Mutating a minibinder against a CCL2-like lectin domain

The target was the CCL2-like lectin domain-containing protein of Sphaerobolus stellatus: MQFLYIFTAFLLAPQVSFSLVTSPADGHYAILNAIISPQGSPVAITFNGNGNAAIVTPFIPGALNQTWTLTSASATTQTVHSTLNGLEVQPATGGDFIIVATPAGNAWTITTGTYTLIQNTRNTTSVGVAASTSGETVTIISGSGTSRERWVLLPV

The starting design was an 87-residue minibinder: EEEVTLEEFKEELRGFLKELIEMIKDERLRKYFQEVLKNKSELDDEDRMQEIIVKLWGAFETNGRDPELVRSFKRFVKRFKRFRKKR

Modelled complex:
């Protein structure tokens, strides 16, 4: 059975020659947008109330409303919970944004390498923002790895 | 002329990494930056540089430091942002 040669050819297609793509270790993180904000200070995913859309605000070391717990849900997926209150990051029903609400086991494919993506397991959408500016809603984007969908995980 | 500019930012960022690694208390973060310094090609990509800069800024804010070094880093970040916008 020689199907292995077919897979090898696809793996050698112009796959980039950067870092290995891996899942991050479980733990506590601030989640910073990879775009340098207009003010220079990074913005972080911020809890904005139960059932509300998450927003980005300037990173503040030790802020519990900017601290998220990543926990393995499967070999390749993780849930994301506010470390402050245990509420879960989920796709909004009927909107293109994330909410933080009562846990429902919503797992994300989170991969690191050249940059970090937070991807919905049910489709190809990614967590992003329209701009790396304080107060912007954390959105779900159908894009393909643009800078707005790239994040930096800072262990805390 | 302009080709030398990216190489200049790369070396300057390496300089900041070397100065800060010994100040970083978090072992996972320290190891991350040590690997960046070890891998010569990590900084060849402008988007990768931006990610590392953001992570380094977060590390600065978390770990405390020399105010003059922080000011110098922030000036570097401003220059890098201008470089990226002009391209």
């Amino acid at each position: 059975m020689q199907f292995l040669y077919i897979f090898t050819a696809f793996l050698l297609a112009p796959q980039v020659s950067f870092s290995l793509v891996t899942s991050p270790a479980d733990g506590h993180y601030a989640i910073l947008n990879a775009i340098i904000s207009p003010q220079g200070s990074p913005v972080a995913i911020t809890f904005n109330g139960n059932g509300n859309a998450a927003i980005v605000t300037p990173f503040i070391p030790g802020a519990l409303n900017q601290t998220w717990t990543l926990t393995s849900a499967s070999a390749t997926t993780q849930t994301v919970h506010s470390t402050l209150n245990g509420l879960e990051v989920q796709p909004a029903t009927g909107g293109d944004f994330i909410i933080v609400a009562t846990p429902a086991g919503n797992a994300w494919t989170i991969t690191t390498g050249t940059y970090t993506l937070i991807q919905n397991t049910r489709n190809t959408t990614s967590v992003g923002v329209a701009a790396s500016t304080s107060g912007e809603t954390v959105t779900i984007i159908s894009g393909s790895g643009t800078s707005r969908e790239r994040w930096v995980l800072l262990p805390v | 002329e302009e080709e030398v500019t990216l190489e200049e930012f790369k070396e300057e960022l390496r300089g900041f990494l070397k100065e800060l690694i010994e100040m970083i208390k978090d072992e996972r973060l320290r190891k991350y930056f040590q690997e960046v310094l070890k891998n010569k090609s990590e900084l060849d990509d402008e988007d990768r540089m931006q990610e590392i800069i953001v992570k380094l800024w977060g590390a600065f804010e978390t770990n405390g430091r020399d105010p003059e070094l922080v000011r110098s880093f922030k000036r570097f970040v401003k220059r890098f942002k201008r470089f990226r916008k002009k391209r």

The site combined target strand residues, including Tyr29, Leu32 and Arg150 to Pro155, with loops bearing Ala34 to Pro42, Phe59, Pro61, Thr114 and Tyr115. The binder met it mainly through helix 4, flanked by helices 2 and 5. All structures and changes in binding came from a predictive model, not from laboratory measurement. Each variant was built on, and compared with, the best design so far, called the baseline.

The first variant, Leu56Ala, shortened a helix 4 residue that had no steady contact with the target. Predicted affinity stayed about level, and the mutation was not kept. Alanine made no steady contact either, so this side chain probably mattered little to the interface.

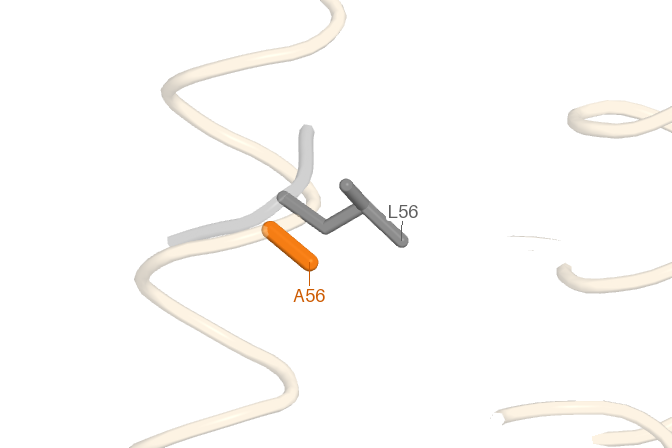
Leu56Ala, with no target residue near enough to draw; close-ups show the old side chain in gray, the new in orange and target residues in blue. Each close-up shows one of several predicted models, with close polar atoms joined by dashes; the text counts only contacts that most of the models share.

Arg28Tyr/Glu51Ile/Gly58Phe came next. Arg28, on helix 2, hydrogen-bonded to target Tyr29. On helix 4, Glu51 lay against target Tyr115 and Val152, while Gly58 grazed target Leu32, Phe59 and Leu154. By the model, this variant was far less likely to bind, and it could not be placed with confidence. A phenyl ring may not have fitted where glycine sat, but any of the mutations could have been responsible.

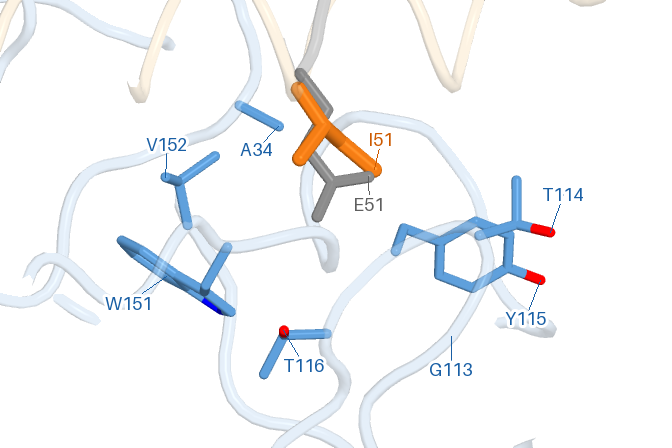
Glu51Ile, overlaid on the baseline pose, near target Thr114, Tyr115 and Val152.

Arg28Glu/Gln50Glu/Lys81Leu altered the same arginine and two residues facing a target loop. Gln50, on helix 4, hydrogen-bonded to the backbone of target Ala34 and touched Ile35 and Ile36. Lys81, on helix 5, rested on target Ile36 and bonded to the backbone of Ser37 and Pro38. Predicted affinity fell steeply, leaving no reliable pose. Each mutation took away a hydrogen-bond donor, a plausible but unconfirmed cause.

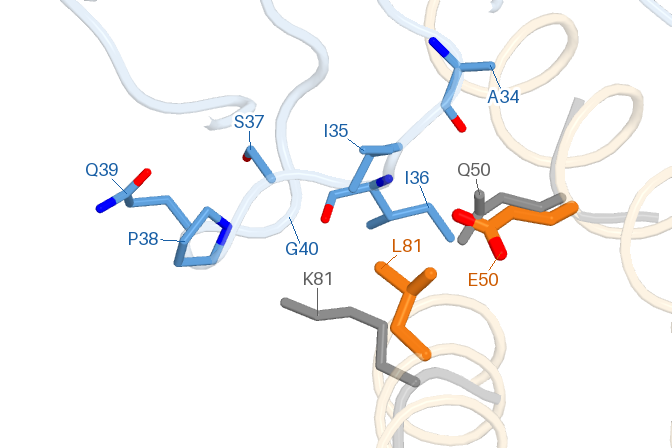
Lys81Leu and Gln50Glu, overlaid on the baseline pose, beside target Ala34 to Gly40.

Trp57Tyr/Lys81Leu paired that same leucine with a smaller ring at position 57 of helix 4, where tryptophan covered target Gly40, Ser41 and Pro42. The pair was more likely to bind, by the model, and became the baseline. Tyr57 still reached target Ser41 and Pro42, and Leu81 kept the Ile36 contact without lysine's hydrogen bonds. Leucine is a natural partner for isoleucine, though the credit could not be divided. The result also cast suspicion on the two glutamates in the previous variant.

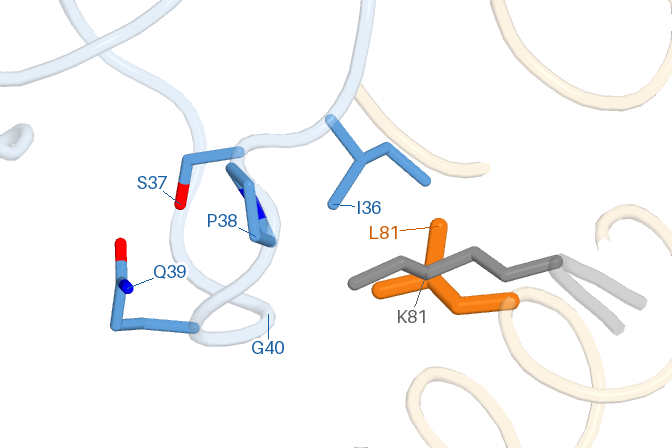
Lys81Leu beside target Ile36, Ser37 and Pro38.

In Asp47Glu/Ile53Met, both mutations lay on helix 4, where Asp47 formed a salt bridge with target Arg150 and Ile53 leaned on target Ile36. The model found this variant much less likely to bind and gave no trustworthy pose. Both changes conserved chemical character, so length or shape may have mattered: an extra methylene can misalign a salt bridge, and methionine lacks isoleucine's branching.

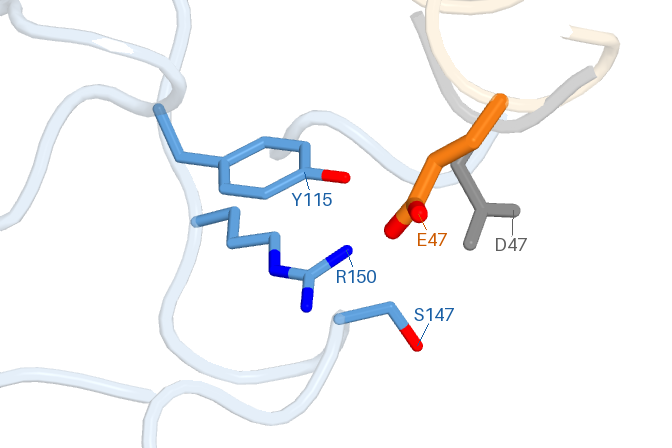
Asp47Glu, overlaid on the baseline pose, near target Tyr115, Ser147 and Arg150.

Asn63Tyr placed an aromatic ring at a helix 4 position with no consistent target contact. Predicted affinity was essentially unchanged, and the baseline stood. The tyrosine found no steady partner, presumably leaving its extra surface unused.

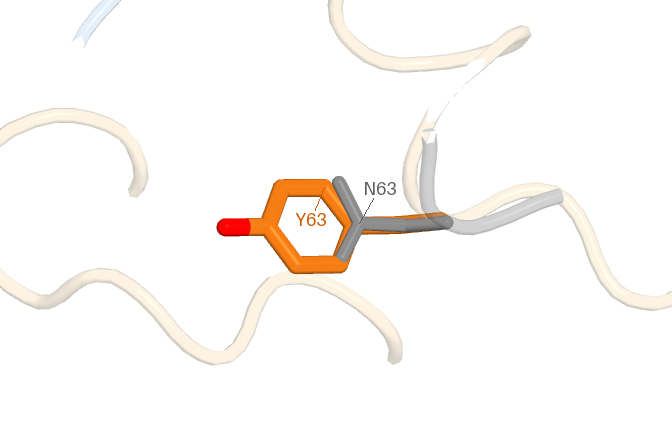
Asn63Tyr, with no target residue close enough to draw.

Gln50Glu/Lys55Arg changed two more helix 4 residues. Gln50 at this stage touched target Ile35 and Ile36 and bonded to the latter's backbone, while Lys55 lay across target Val152 and bonded to the backbone of Leu153. Predicted affinity fell. Glu50 held on to Ile36, but Arg55 lacked the Leu153 bond, and helix 2 lost contacts with target Tyr29 and Leu154. These losses may have outweighed new helix 5 contacts with target Ile36.

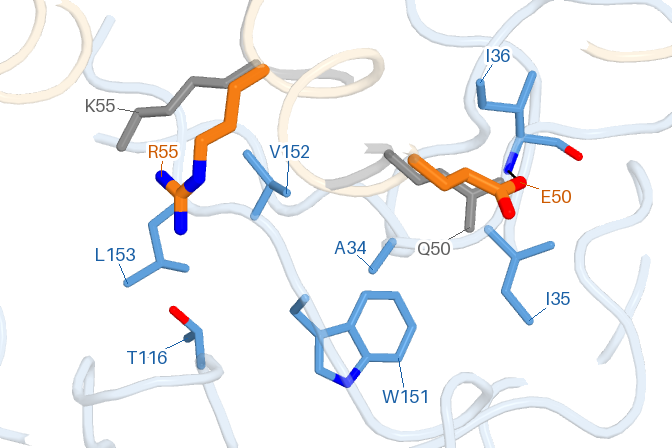
Gln50Glu and Lys55Arg with target Ala34, Ile36, Val152 and Leu153.

Met23Asp/Glu61Leu/Asn63Tyr involved just one interface residue, Glu61 on helix 4, which sat against target Phe59 and Pro61. Met23, on helix 1, and Asn63 had no steady target partners. Predicted affinity rose, and all three mutations were carried forward. Leu61 met the same nonpolar pair, which probably suited it better than a carboxylate, and binder Gln50 shifted its bond to target Ala34. Tyr63 had been neutral alone, making leucine the likeliest contributor, although an indirect effect of Asp23 remained possible.

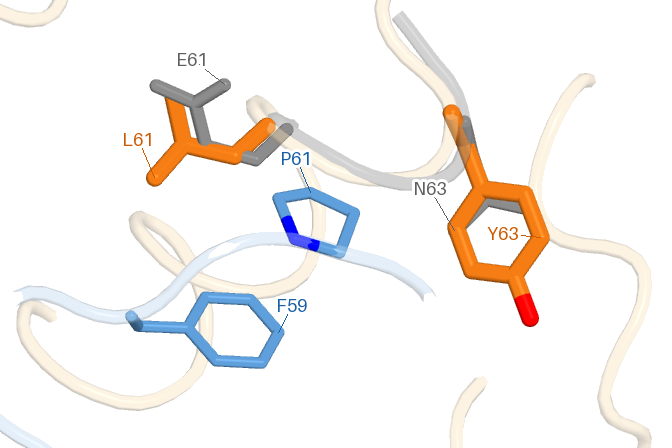
Glu61Leu and Asn63Tyr, with target Phe59 and Pro61.

Glu51Phe was tested alone, at a position then touching target Thr114, Tyr115 and Val152. By the model, the variant was more likely to bind, and it became the baseline. Phe51 kept those partners and added target Thr112. Nearby, binder Arg48 gained a bond to the backbone of target Thr114, and binder Gln50 settled against target Tyr115. The ring probably covered this largely nonpolar patch without the cost of stripping water from a charge.

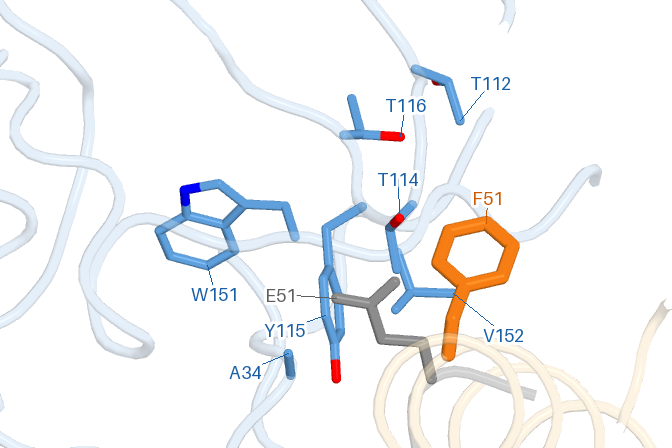
Glu51Phe among target Thr112, Thr114, Tyr115 and Val152.

Leu29Met/Arg84Asp turned to the flanking helices. Leu29, on helix 2, nestled against target Leu154 and Pro155, and Arg84, on helix 5, only brushed target Tyr115. A drop in predicted affinity followed. Met29 retained Leu154 alone, Asp84 had no steady contact, and binder Phe51 lost target Thr112. Branched leucine may have fitted better, though the charge reversal could also have contributed.

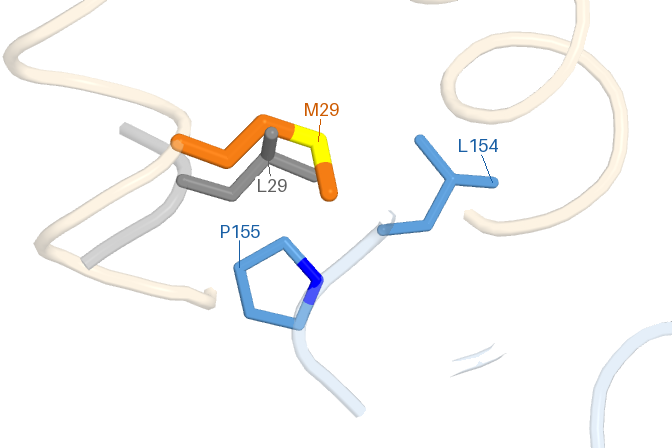
Leu29Met beside target Leu154 and Pro155.

Phe51Glu/Ala59Ser restored the glutamate in place of the ring lying on target Thr112, Thr114, Tyr115 and Val152, and changed a helix 4 alanine that skimmed target Leu154. This variant was less likely to bind, by the model. Glu51 did not reach Thr112, and binder Gln50 lost target Tyr115, while Ser59 stayed as marginal as alanine. Despite the second mutation, the result fitted a preference for phenylalanine at 51.

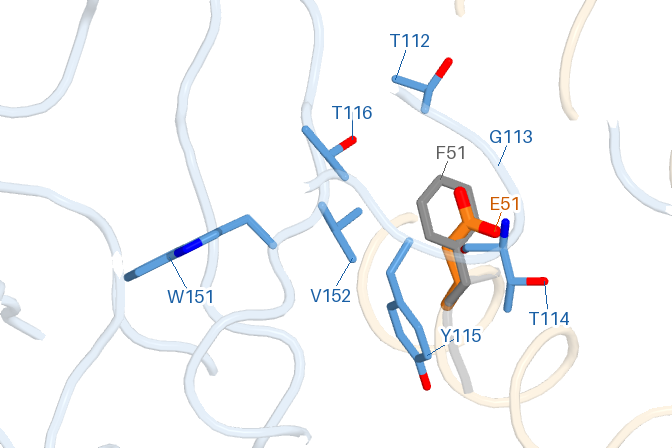
Phe51Glu with target Thr112, Thr114, Tyr115 and Val152.

Ile52Val/Lys55Arg trimmed a helix 4 residue lacking steady target contacts and replaced the lysine that engaged target Val152 and Leu153. Predicted affinity hardly moved, so neither mutation was adopted. Arg55 stayed on Val152 but bonded to the backbone of target Gly113 and Thr114 instead. Binder Phe51 gained target Ala34 and Arg150, while binder Asp47 lost its salt bridge and its hold on target Tyr115. Gains and losses apparently cancelled.

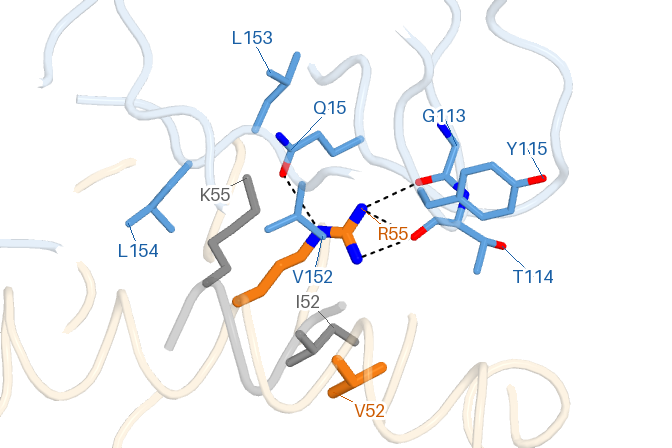
Lys55Arg and Ile52Val near target Gly113, Thr114, Val152 and Leu153.

Gln50Glu was then made by itself, replacing the amide that bonded to the backbone of target Ala34 and lay against Tyr115. Predicted affinity declined. Glu50 lost both interactions and only skirted Ala34. Glutamate has nearly glutamine's shape, but it is charged and cannot donate a hydrogen bond to a backbone carbonyl, which probably made it a poorer match here.

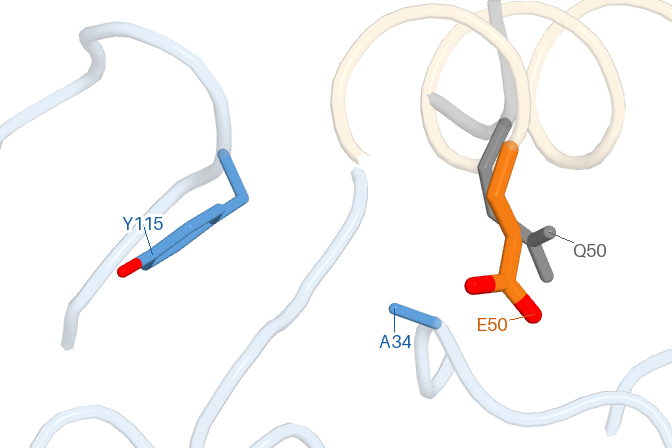
Gln50Glu beside target Ala34 and Tyr115.

Lys55Arg/Thr62Val combined the arginine, at the position facing target Val152 and Leu153, with a change to a helix 4 threonine touching target Pro61. The model rated this variant less likely to bind. Val62 added target Phe59, but the pose shifted: Arg55 lacked the Leu153 bond, and helix 2 lost contacts with target Tyr29 and Pro155. The local gain in packing may have come at the expense of the wider fit.

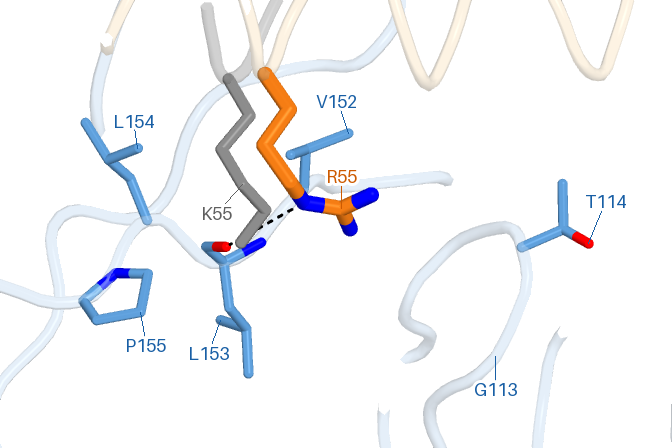
Lys55Arg near target Val152, Leu153 and Leu154.

Gln50Met/Tyr57Arg/Leu81Met replaced the glutamine bonded to target Ala34, the tyrosine then resting on target Ile36 and Pro42, and the leucine against target Ile36. Predicted affinity plunged, and the binder's placement became uncertain. Losing a hydrogen bond and bringing charge to a nonpolar surface were both plausible causes, but could not be separated.

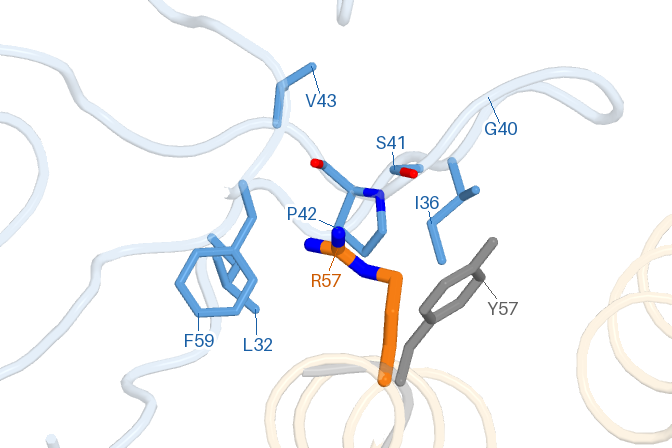
Tyr57Arg, overlaid on the baseline pose, near target Ile36, Pro42 and Phe59.

Gln50Glu/Lys55Arg was tried on the newer baseline, where Gln50 engaged target Ala34 and Tyr115, and Lys55 engaged target Val152 and Leu153. It was far less likely to bind, by the model. Glu50 was again left with only a glancing contact. Arg55 kept lysine's interactions, yet binder Arg48 lost its bonds to target Gly113 and Thr114. The fall exceeded that for Gln50Glu alone, suggesting that arginine added a cost its own contacts did not explain.

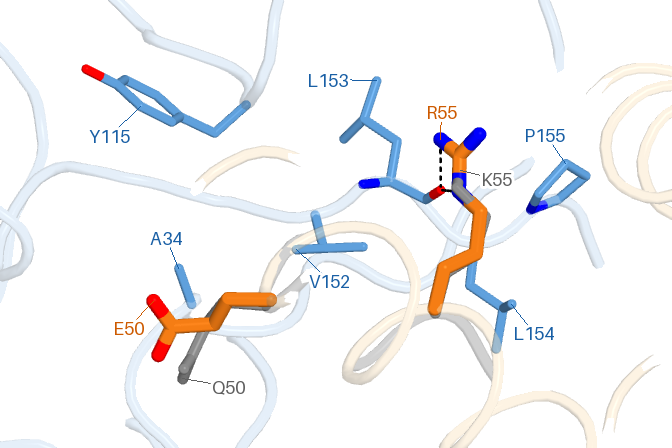
Lys55Arg and Gln50Glu with target Ala34, Tyr115, Val152 and Leu153.

Arg28Glu/Lys55Arg joined the same lysine substitution to a charge reversal at Arg28, which bonded to target Tyr29 and lay against Pro155. Predicted affinity dropped sharply. Glu28 scarcely reached either partner, and although Arg55 preserved lysine's contacts, binder Asp47 and Gln50 came away from target Tyr115. Weaker anchoring of helix 2 was a likely factor, but the reversal was never tested alone.

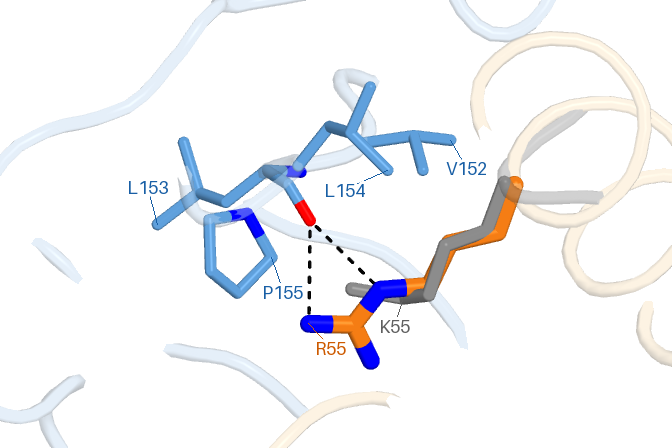
Lys55Arg beside target Val152, Leu153, Leu154 and Pro155.

The best design overall carried Met23Asp/Glu51Phe/Trp57Tyr/Glu61Leu/Asn63Tyr/Lys81Leu. Its interface was confidently predicted, and by the model it was far more likely to bind than the starting design.

Its sequence was: EEEVTLEEFKEELRGFLKELIEDIKDERLRKYFQEVLKNKSELDDEDRMQFIIVKLYGAFLTYGRDPELVRSFKRFVKRFLRFRKKR

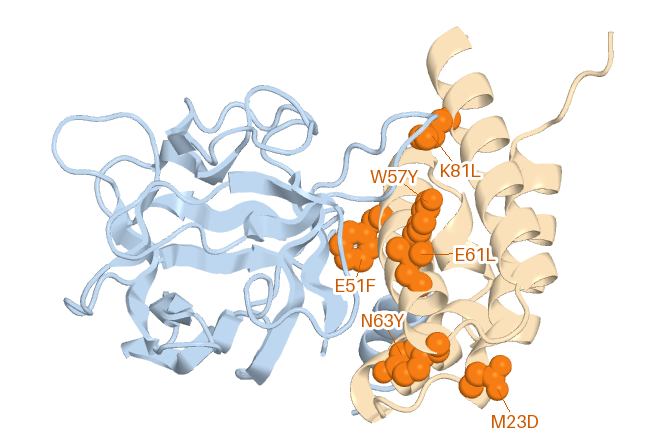
The final complex, with the target in pale blue, the binder in pale orange and side chains differing from the start as orange spheres.

The predictions favored a binder whose helix 4 covered the target's nonpolar patches with uncharged side chains. The clearest case was phenylalanine at 51, against target Tyr115 and Val152. Leucine at 61 met target Phe59 and Pro61, tyrosine at 57 met target Ile36 and Pro42, and leucine at 81 on helix 5 met target Ile36, though these three were only tested alongside other mutations. Binder Val54, never varied, sat centrally on target Leu32, Ala34, Ile36 and Val152, and binder Leu29 rested on target Leu154 and Pro155.

Around this packing, the predictions favored keeping the binder's polar anchors: Gln50 and Lys55 for the target backbone at Ala34 and Leu153, Asp47 for target Arg150, and Arg28 for target Tyr29. They argued against glutamate at 50 or 51 and, less directly, against replacing Arg28 or putting arginine at 55. Single changes away from the interface, at 56 and 63, brought no predicted benefit.